Interviewer: The target is a DUF3088 family protein from unclassified Ensifer, and the sequence may be only one domain of it.
Target sequence: MTTQKLFLLTPGFEADGEKQFCPDCMLLEGVLAVFGQETAGLEVVRVPFAKPRKLLVDLVGEEHQSCPALVREVNGRLVAIDDPKQILAVLHEDFGIPTARGMA
Starting nanobody, numbered straight along the chain like the target: EVQLVESGGGLVQAGGSLRLSCAASGFTISDYNTTWYRQAPGKEREWVAAIASYGMTFYADSVKGRFTISRDNSKNTVYLQMNSLKPEDTAVYYCNVHTPSYTRRDYEYWGQGTQVTVSS

The two are predicted to dock like this:
């Protein structure tokens, strides 16, 4: 198992002429805030809304720059998990946060 | 001509240290993701550590805390500092550079490898 980094959009960004936030990223911000002891070893990288999200693109390519994204090594390459359900499952398994009720 | 040359391998006692170098010529190494792999005889190649073009680093759990990957752009070289070496770290270490795996144009280059032998 390898180092993992969680990429989230910076909370509160301008889009379509108004201030918005990413709901899935905010879900994970809530998890990090409540289970901060469990996730203390998880590196979190916050990136701007505007594309290209260069830090993420340089890791996993333009087609995988959706956030939230959990980046880790699979079969010799860095890949992004961008499904919030799968991300929560990995955080439960690797960091010991509680399971997400209703997201199995 | 594009070339990656690993160096710095050798024989070392358990608990010792080595610094591997991966020197690039013919291209700018910081434009690519650089990965160290290792392969012991009779075993599958193992991913060890990576440094992305923007400098983010990743490590296999088996080496985290003992190995440090770094890059010196002025020398066009990526390093693997290996501390607290164990006999199980014995392998040929390979440097690999690549574009992210999921682009339509995937460029990849390998070095020839450098032997690391850790005696008990």
């Amino acid at each position: 198992m390898t180092t993992q980094k969680l990429f989230l959009l910076t909370p509160g960004f301008e889009a379509d002429g108004e201030k918005q936030f990413c709901p899935d990223c905010m879900l994970l911000e809530g998890v990090l805030a409540v289970f901060g002891q469990e996730t203390a070893g998880l590196e979190v990288v916050r990136v701007p809304f505007a594309k290209p999200r260069k830090l993420l693109v340089d890791l996993v390519g333009e087609e995988h720059q959706s956030c939230p994204a959990l980046v880790r090594e699979v079969n010799g390459r860095l890949v992004a998990i961008d499904d919030p359900k799968q991300i929560l499952a990995v955080l439960h398994e690797d960091f010991g946060i509680p399971t997400a009720r209703g997201m199995a | 001509e594009v070339q990656l040359v690993e160096s710095g391998g050798g024989l070392v006692q358990a608990g010792g240290s080595l610094r591997l170098s991966c020197a690039a010529s013919g291209f700018t190494i910081s434009d690519y993701n650089t990965t160290w792999y290792r392969q012991a005889p009779g075993k599958e190649r193992e991913w060890v550590a990576a440094i992305a073009s923007y400098g983010m680093t990743f490590y296999a759990d088996s080496v985290k805390g003992r190995f440090t990957i770094s890059r010196d752009n002025s020398k066009n070289t990526v390093y693997l500092q290996m501390n607290s070496l164990k006999p199980e770290d014995t392998a040929v270490y390979y440097c690999n550079v690549h574009t992210p795996s999921y682009t339509r144009r995937d460029y990849e280059y390998w070095g020839q490898g450098t032997q690391v032998t850790v005696s008990s």
The structures and the verdicts here are computed, not measured: each variant is judged by how a structure prediction model rates its interface, and real binding is unknown. What is the first trial?

Designer: It makes two swaps, Ser53 to Ile in CDR2 and Glu108 to Ile in CDR3. In the template, Ser53 hydrogen-bonds to the target's Asp58, and Glu108 forms a salt bridge with the target's Arg77. The pair ranks worse, so the template stays. The model settles on no reliable pose, so new contacts can't be read. Ile has neither charge nor a polar group to replace those links, which probably hurts, but the two swaps can't be separated.

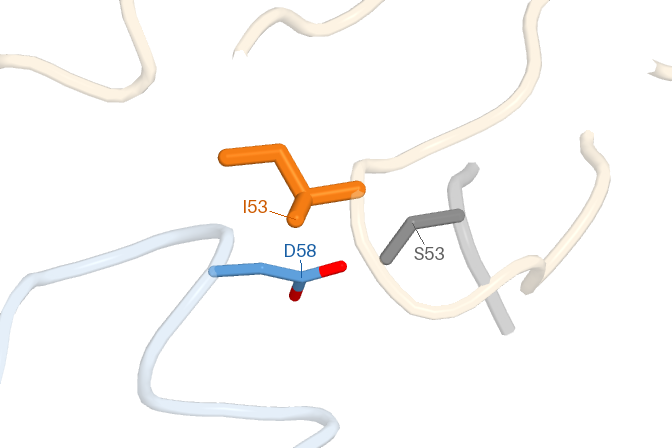
Ser53 to Ile near the target's Asp58, with the old side chain in gray, the new one in orange and the target in blue. Dashes in these pictures mark polar contacts in a single prediction; only those that persist from model to model count as bonds in the text.

Interviewer: Next, Ser53 to Asp together with Tyr102 to Asp, in CDR3. What does Tyr102 touch?

Designer: It packs against the target's Val60, His64 and Val79, while Ser53 has its bond to Asp58. This variant comes out far behind in the prediction, and the template is unchanged. Its pose is too uncertain to show what replaces those contacts. A likely factor is charge: Asp53 would face another acid, and Asp102 gives up an aromatic surface.

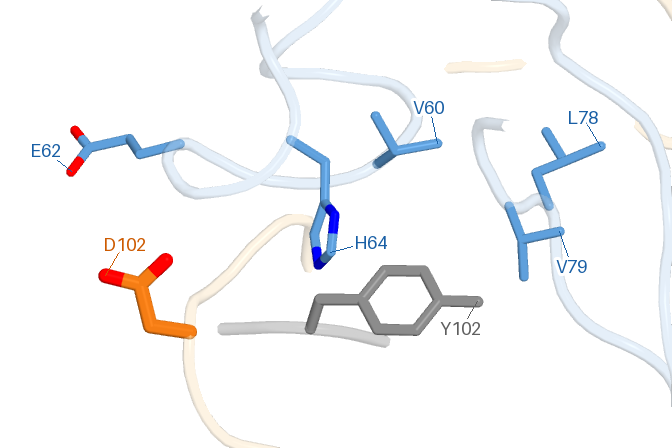
Tyr102 to Asp, laid onto the earlier design's pose, near target residues Val60, His64 and Val79.

Interviewer: Trial 3 is a single swap, Ser101 to Tyr, in CDR3.

Designer: Ser101 makes only slight contact with the target's Arg77. The swap is predicted to weaken binding greatly, and Ser101 stays. With no dependable pose, the contacts don't explain why; the much larger side chain may simply not fit.

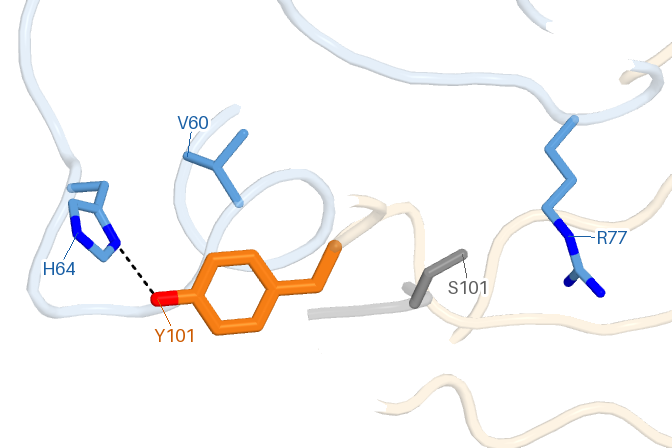
Ser101 to Tyr near target residues Val60, His64 and Arg77.

Interviewer: And Pro100 to Asn, right beside it?

Designer: Pro100 packs on the target's Asp58, Leu59 and Val60. Asn ranks much worse, so Pro100 is kept. The new contacts can't be trusted, but a polar side chain is probably a poorer partner for Leu59 and Val60.

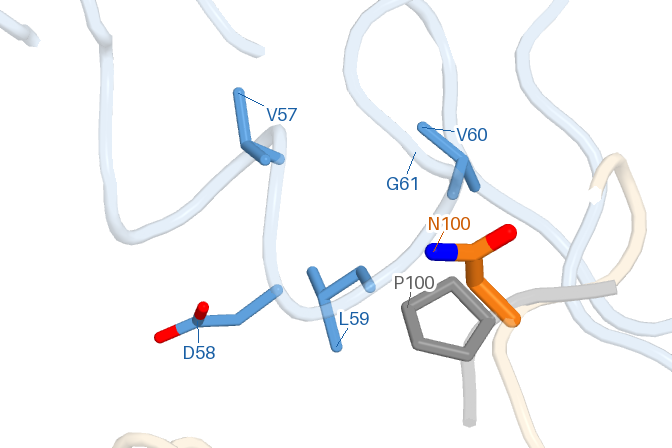
Pro100 to Asn near target residues Asp58, Leu59 and Val60.

Interviewer: Trial 5 pairs Tyr54 to Asp, in CDR2, with His98 to Asn, in CDR3.

Designer: Tyr54 lies against the target's Lys54, Leu55 and Asp58; His98 packs on Arg77. Together the swaps come out far behind, and neither is carried forward. The modelled pose is unreliable. Asp54 would put a negative charge near the target's Asp58, a plausible problem, though the share owed to Asn98 is unknown.

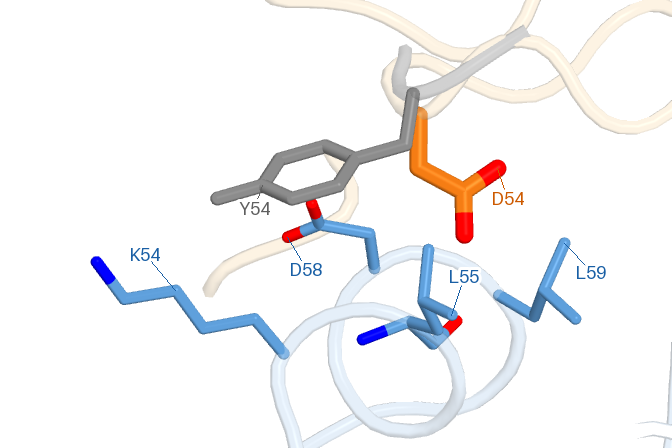
Tyr54 to Asp, laid onto the earlier design's pose, near target residues Lys54, Leu55 and Asp58.

Interviewer: Then Tyr59 to Ser, in CDR2, with Tyr102 to Ile.

Designer: Tyr59 holds the target's Thr3 through backbone hydrogen bonds, and Tyr102 packs on Val60, His64 and Val79. The double swap is predicted to weaken binding by a wide margin; the template stands. No firm pose emerges. Ile is greasy but not aromatic, so it may not replace Tyr102 well, yet either swap could be at fault.

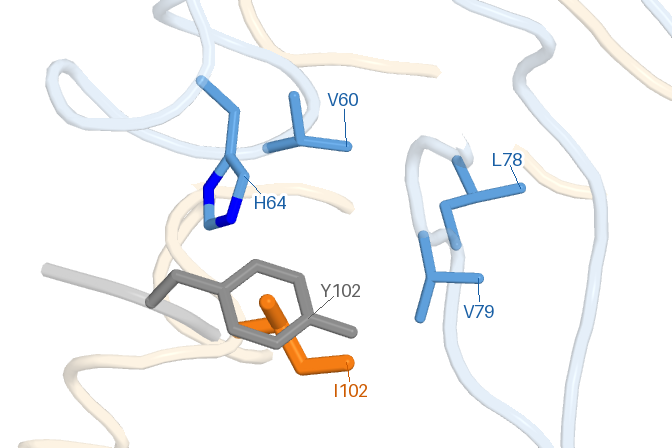
Tyr102 to Ile near target residues Val60, His64 and Val79.

Interviewer: What about Tyr54 to Leu plus Arg104 to Met, in CDR3?

Designer: Tyr54 has its packing on Lys54, Leu55 and Asp58, while Arg104 has no steady contact with the target. The variant ranks far worse, and both original residues remain. Its contacts are unresolved. Leu loses Tyr's aromatic ring and hydroxyl, which may matter, but Met104 can't be ruled out as the cause.

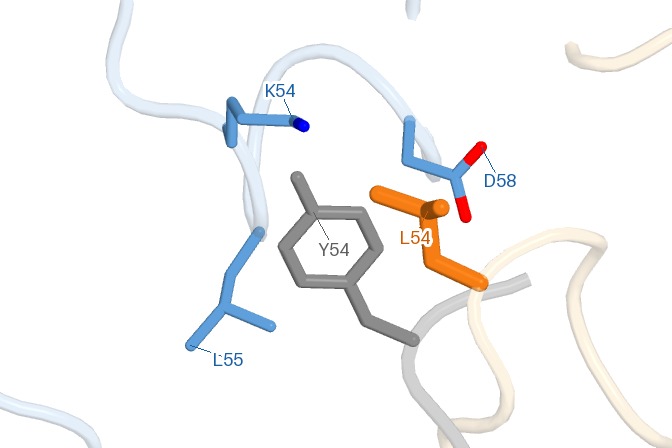
Tyr54 to Leu near target residues Lys54, Leu55 and Asp58.

Interviewer: Trial 8 is Thr57 to Ile, in CDR2.

Designer: Thr57 hydrogen-bonds to the target's Lys5 through its own backbone. The swap comes out well behind in the prediction, so Thr57 stays. The model gives no trustworthy pose, and the old contact doesn't account for the size of the drop, since Ile also has a backbone that could bond.

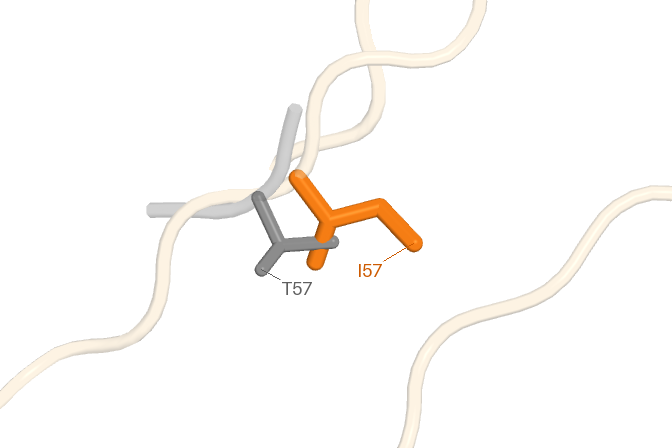
Thr57 to Ile, with no target residue close enough to be drawn.

Interviewer: Now Tyr54 to His with Phe58 to Asn, both in CDR2.

Designer: Tyr54 touches Lys54, Leu55 and Asp58. Phe58 packs on the target's Thr3, Lys5, Leu59, Val71 and Leu78. The pair is predicted to weaken binding severely, leaving the template as it is. The pose is not dependable. Polar Asn is probably a poor match for Leu59, Val71 and Leu78, though His54 may contribute.

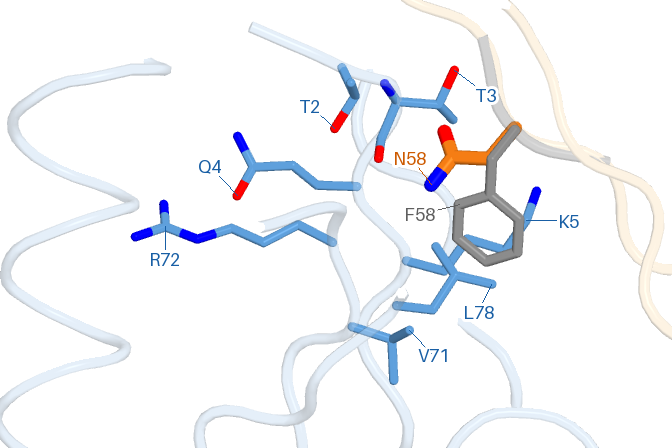
Phe58 to Asn, laid onto the earlier design's pose, near target residues Thr3, Lys5, Val71 and Leu78.

Interviewer: Phe58 to Leu keeps that position greasy. It comes with Tyr102 to Ile.

Designer: The old contacts are Phe58's packing on those same five target residues and Tyr102's on Val60, His64 and Val79. Even so, the variant ranks much worse, and neither swap is kept. Again the pose is unsettled. Both swaps remove an aromatic ring, a reasonable suspect, but the trial can't say which loss counts more.

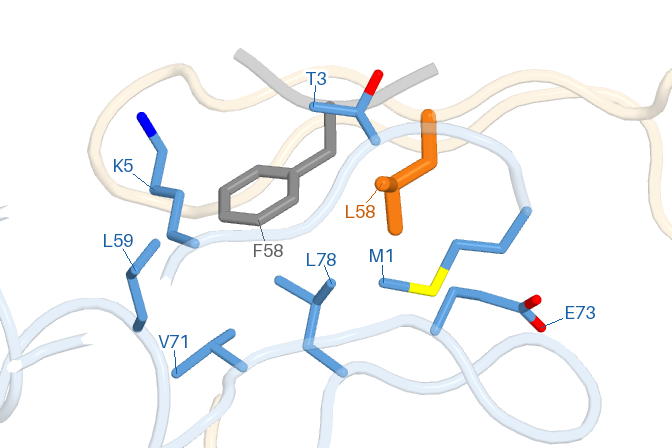
Phe58 to Leu near target residues Thr3, Lys5, Leu59, Val71 and Leu78.

Interviewer: And Phe58 to Asp, on its own?

Designer: Here only Phe58's packing on Thr3, Lys5, Leu59, Val71 and Leu78 is at stake. Asp falls far behind in the prediction, and Phe58 remains. No reliable new contacts appear, but a charged side chain likely suits the target's Leu59, Val71 and Leu78 badly.

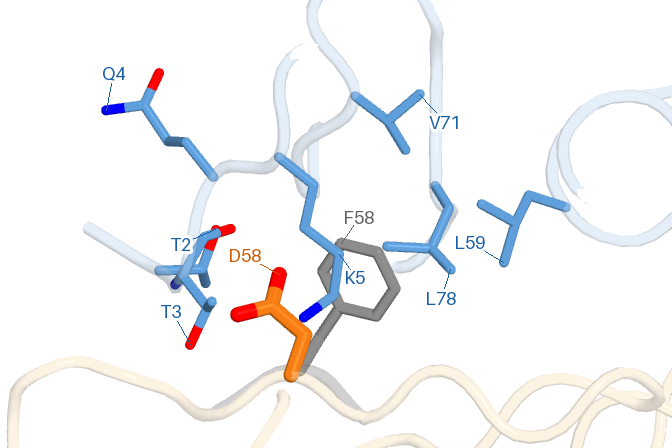
Phe58 to Asp, laid onto the earlier design's pose, near target residues Lys5, Leu59, Val71 and Leu78.

Interviewer: Trial 12 swaps Ala50 to Leu and Tyr54 to Ser, both in CDR2.

Designer: Ala50 has no steady target contact; Tyr54 packs on Lys54, Leu55 and Asp58. This pair comes out ahead, so Leu50 and Ser54 enter the template. Leu50 now packs on the target's Leu78, while Ser54 only grazes Asp58 and Leu59. The new greasy contact at Leu78 may help, but the swaps aren't tested apart.

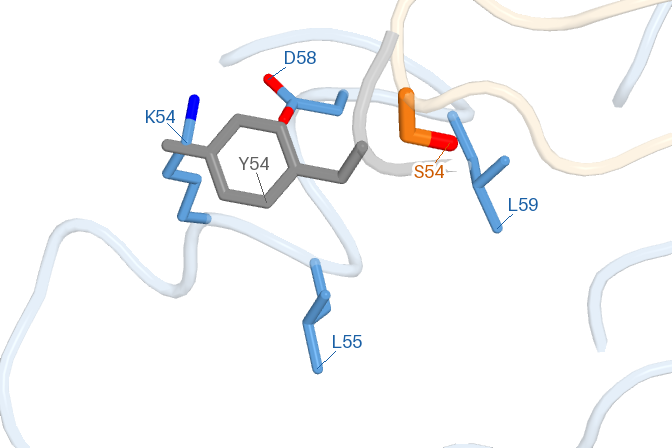
Tyr54 to Ser near target residues Lys54, Leu55, Asp58 and Leu59.

Interviewer: From that template, Ala52 to Gly, in CDR2, and Ser101 to Thr.

Designer: Ala52 lightly touches Asp58 and Leu59. Ser101 now shares a backbone hydrogen bond with the target's Val60, and its side chain bonds to the backbone of Leu78. The pair is predicted to strengthen binding greatly, and both swaps are carried forward. Thr101 keeps both bonds, as its hydroxyl allows; Gly52 just brushes Leu59, and Pro100 gains packing on Leu59. Those small changes don't fully explain so large a gain, or divide the credit.

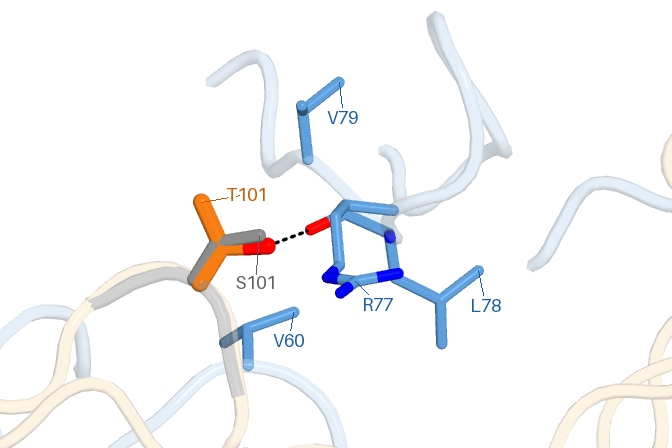
Ser101 to Thr near target residues Val60 and Leu78.

Interviewer: Thr57 to Asp with Tyr59 to Met?

Designer: Thr57's backbone bonds to Lys5, and Tyr59's backbone bonds to Thr3. The variant ranks worse, so the template holds. Asp57 keeps the Lys5 bond, but Met59 merely skims Thr2 and Thr3, and the binder's Asp61 loses its side-chain bond to the backbone of Met1. The lost hold on Thr3 and Met1 probably matters, though Asp57 isn't cleared.

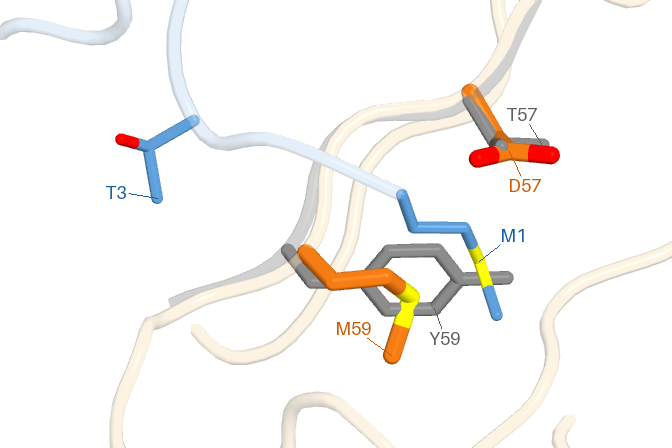
Tyr59 to Met and Thr57 to Asp near target residues Met1 and Thr3.

Interviewer: Next, Ser54 to Gly and Tyr102 to Trp.

Designer: Ser54 packs on Asp58. Tyr102 has backbone bonds with the target's Val60, Glu62 and Glu63, a side-chain bond to the backbone of Ala80, and packing on Val60, Glu63, His64, Val79 and Ala80. The pair comes out far behind and is dropped. Trp102 still packs on Val60, His64 and Ala80, but Tyr102's hydrogen bonds are gone, and Gly54 hardly meets Asp58. Trp is aromatic but bulkier and lacks Tyr's hydroxyl, which may be part of it.

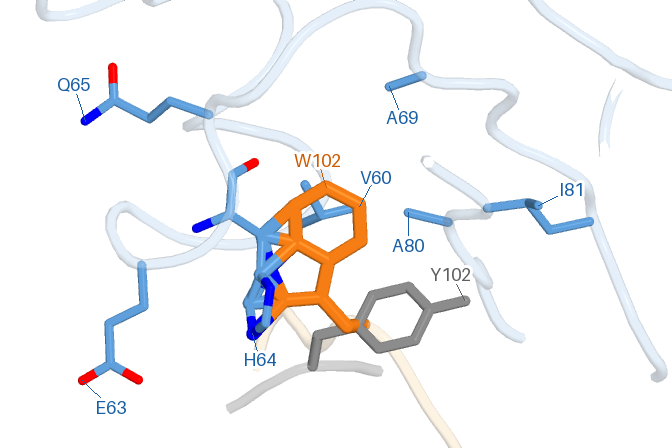
Tyr102 to Trp, with the old binder laid onto the new pose, near target residues Val60, Glu63, His64 and Ala80.

Interviewer: Pro100 to Ala is a single swap.

Designer: Pro100 now packs on Leu59, Val60 and Gly61. Ala is predicted to weaken binding, so Pro100 stays. Ala100 reaches only Val60, and neighbors Thr101 and Tyr102 lose backbone bonds to the target, although Ser53 regains Asp58. The smaller side chain probably covers too little.

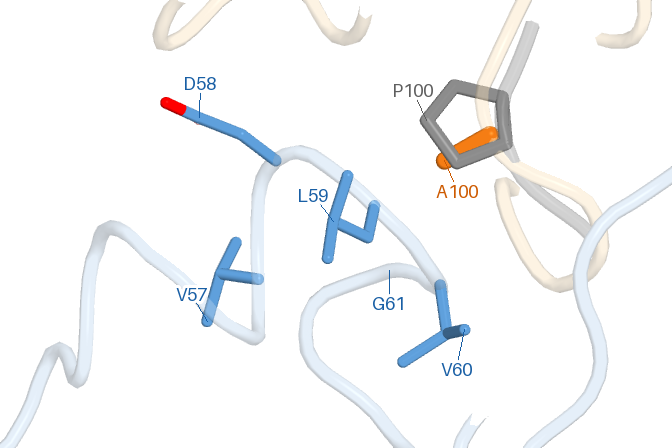
Pro100 to Ala near target residues Leu59, Val60 and Gly61.

Interviewer: And His98 to Tyr?

Designer: His98 packs on Arg77. Tyr ranks better, and it joins the template. Tyr98 keeps that packing and adds a side-chain hydrogen bond to the backbone of Leu78, a likely benefit of its hydroxyl. There is a cost: Thr101 loses its bonds to Val60 and Leu78, and Ser54 its packing on Asp58.

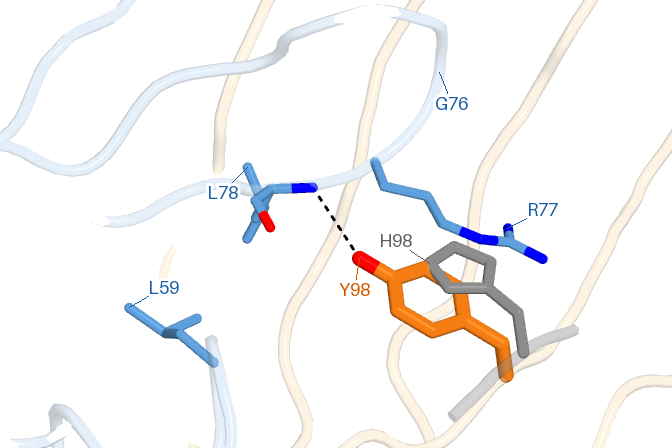
His98 to Tyr near target residues Arg77 and Leu78.

Interviewer: So where does the template end up?

Designer: This last template is the best overall, predicted to be far better than the start. It carries Leu50, Gly52, Ser54, Tyr98 and Thr101.
Final nanobody: EVQLVESGGGLVQAGGSLRLSCAASGFTISDYNTTWYRQAPGKEREWVALIGSSGMTFYADSVKGRFTISRDNSKNTVYLQMNSLKPEDTAVYYCNVYTPTYTRRDYEYWGQGTQVTVSS

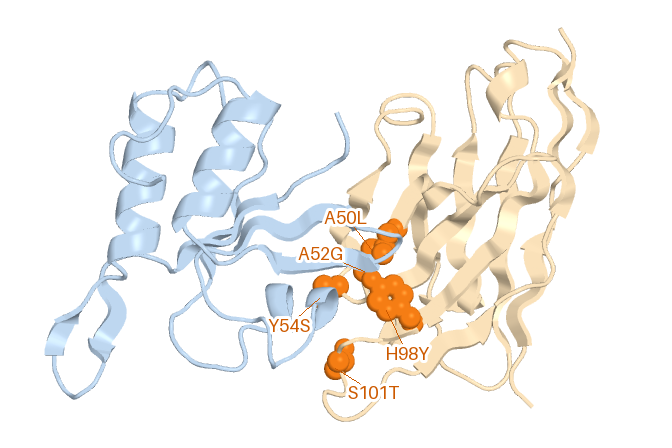
The whole final complex, with the target in pale blue, the binder in pale orange and the changed side chains as orange spheres.

Interviewer: What does this target want from a binder?

Designer: The predictions favor a large aromatic at 58, set against the target's Thr3, Lys5, Leu59, Val71 and Leu78. Asp alone fails badly there, and Asn and Leu fail in company. They also favor Pro100 on Leu59 and Val60, where both Asn and Ala do worse alone.

Around Arg77 and Leu78, Tyr98 is the clearest gain, because it is tested alone. Glu108's salt bridge with Arg77 looks worth keeping, though its only replacement comes with another swap. At 101, small Ser or Thr seems safer than Tyr.

At the edge, Thr57 and Tyr59 hold Lys5 and Thr3 through their backbones. Ile57 alone is costly; the evidence on Tyr59 is mixed with other swaps. Near Asp58, small polar residues at 53 and 54 are the better bet, and added acids look risky. Leu50 and Gly52 arrive in winning pairs, so their own worth is unsettled.

Tyr102 is the puzzle. Asp, Ile and Trp all lose there, always alongside another swap, yet the final pose shows no steady contact for it. Keeping it is the cautious reading.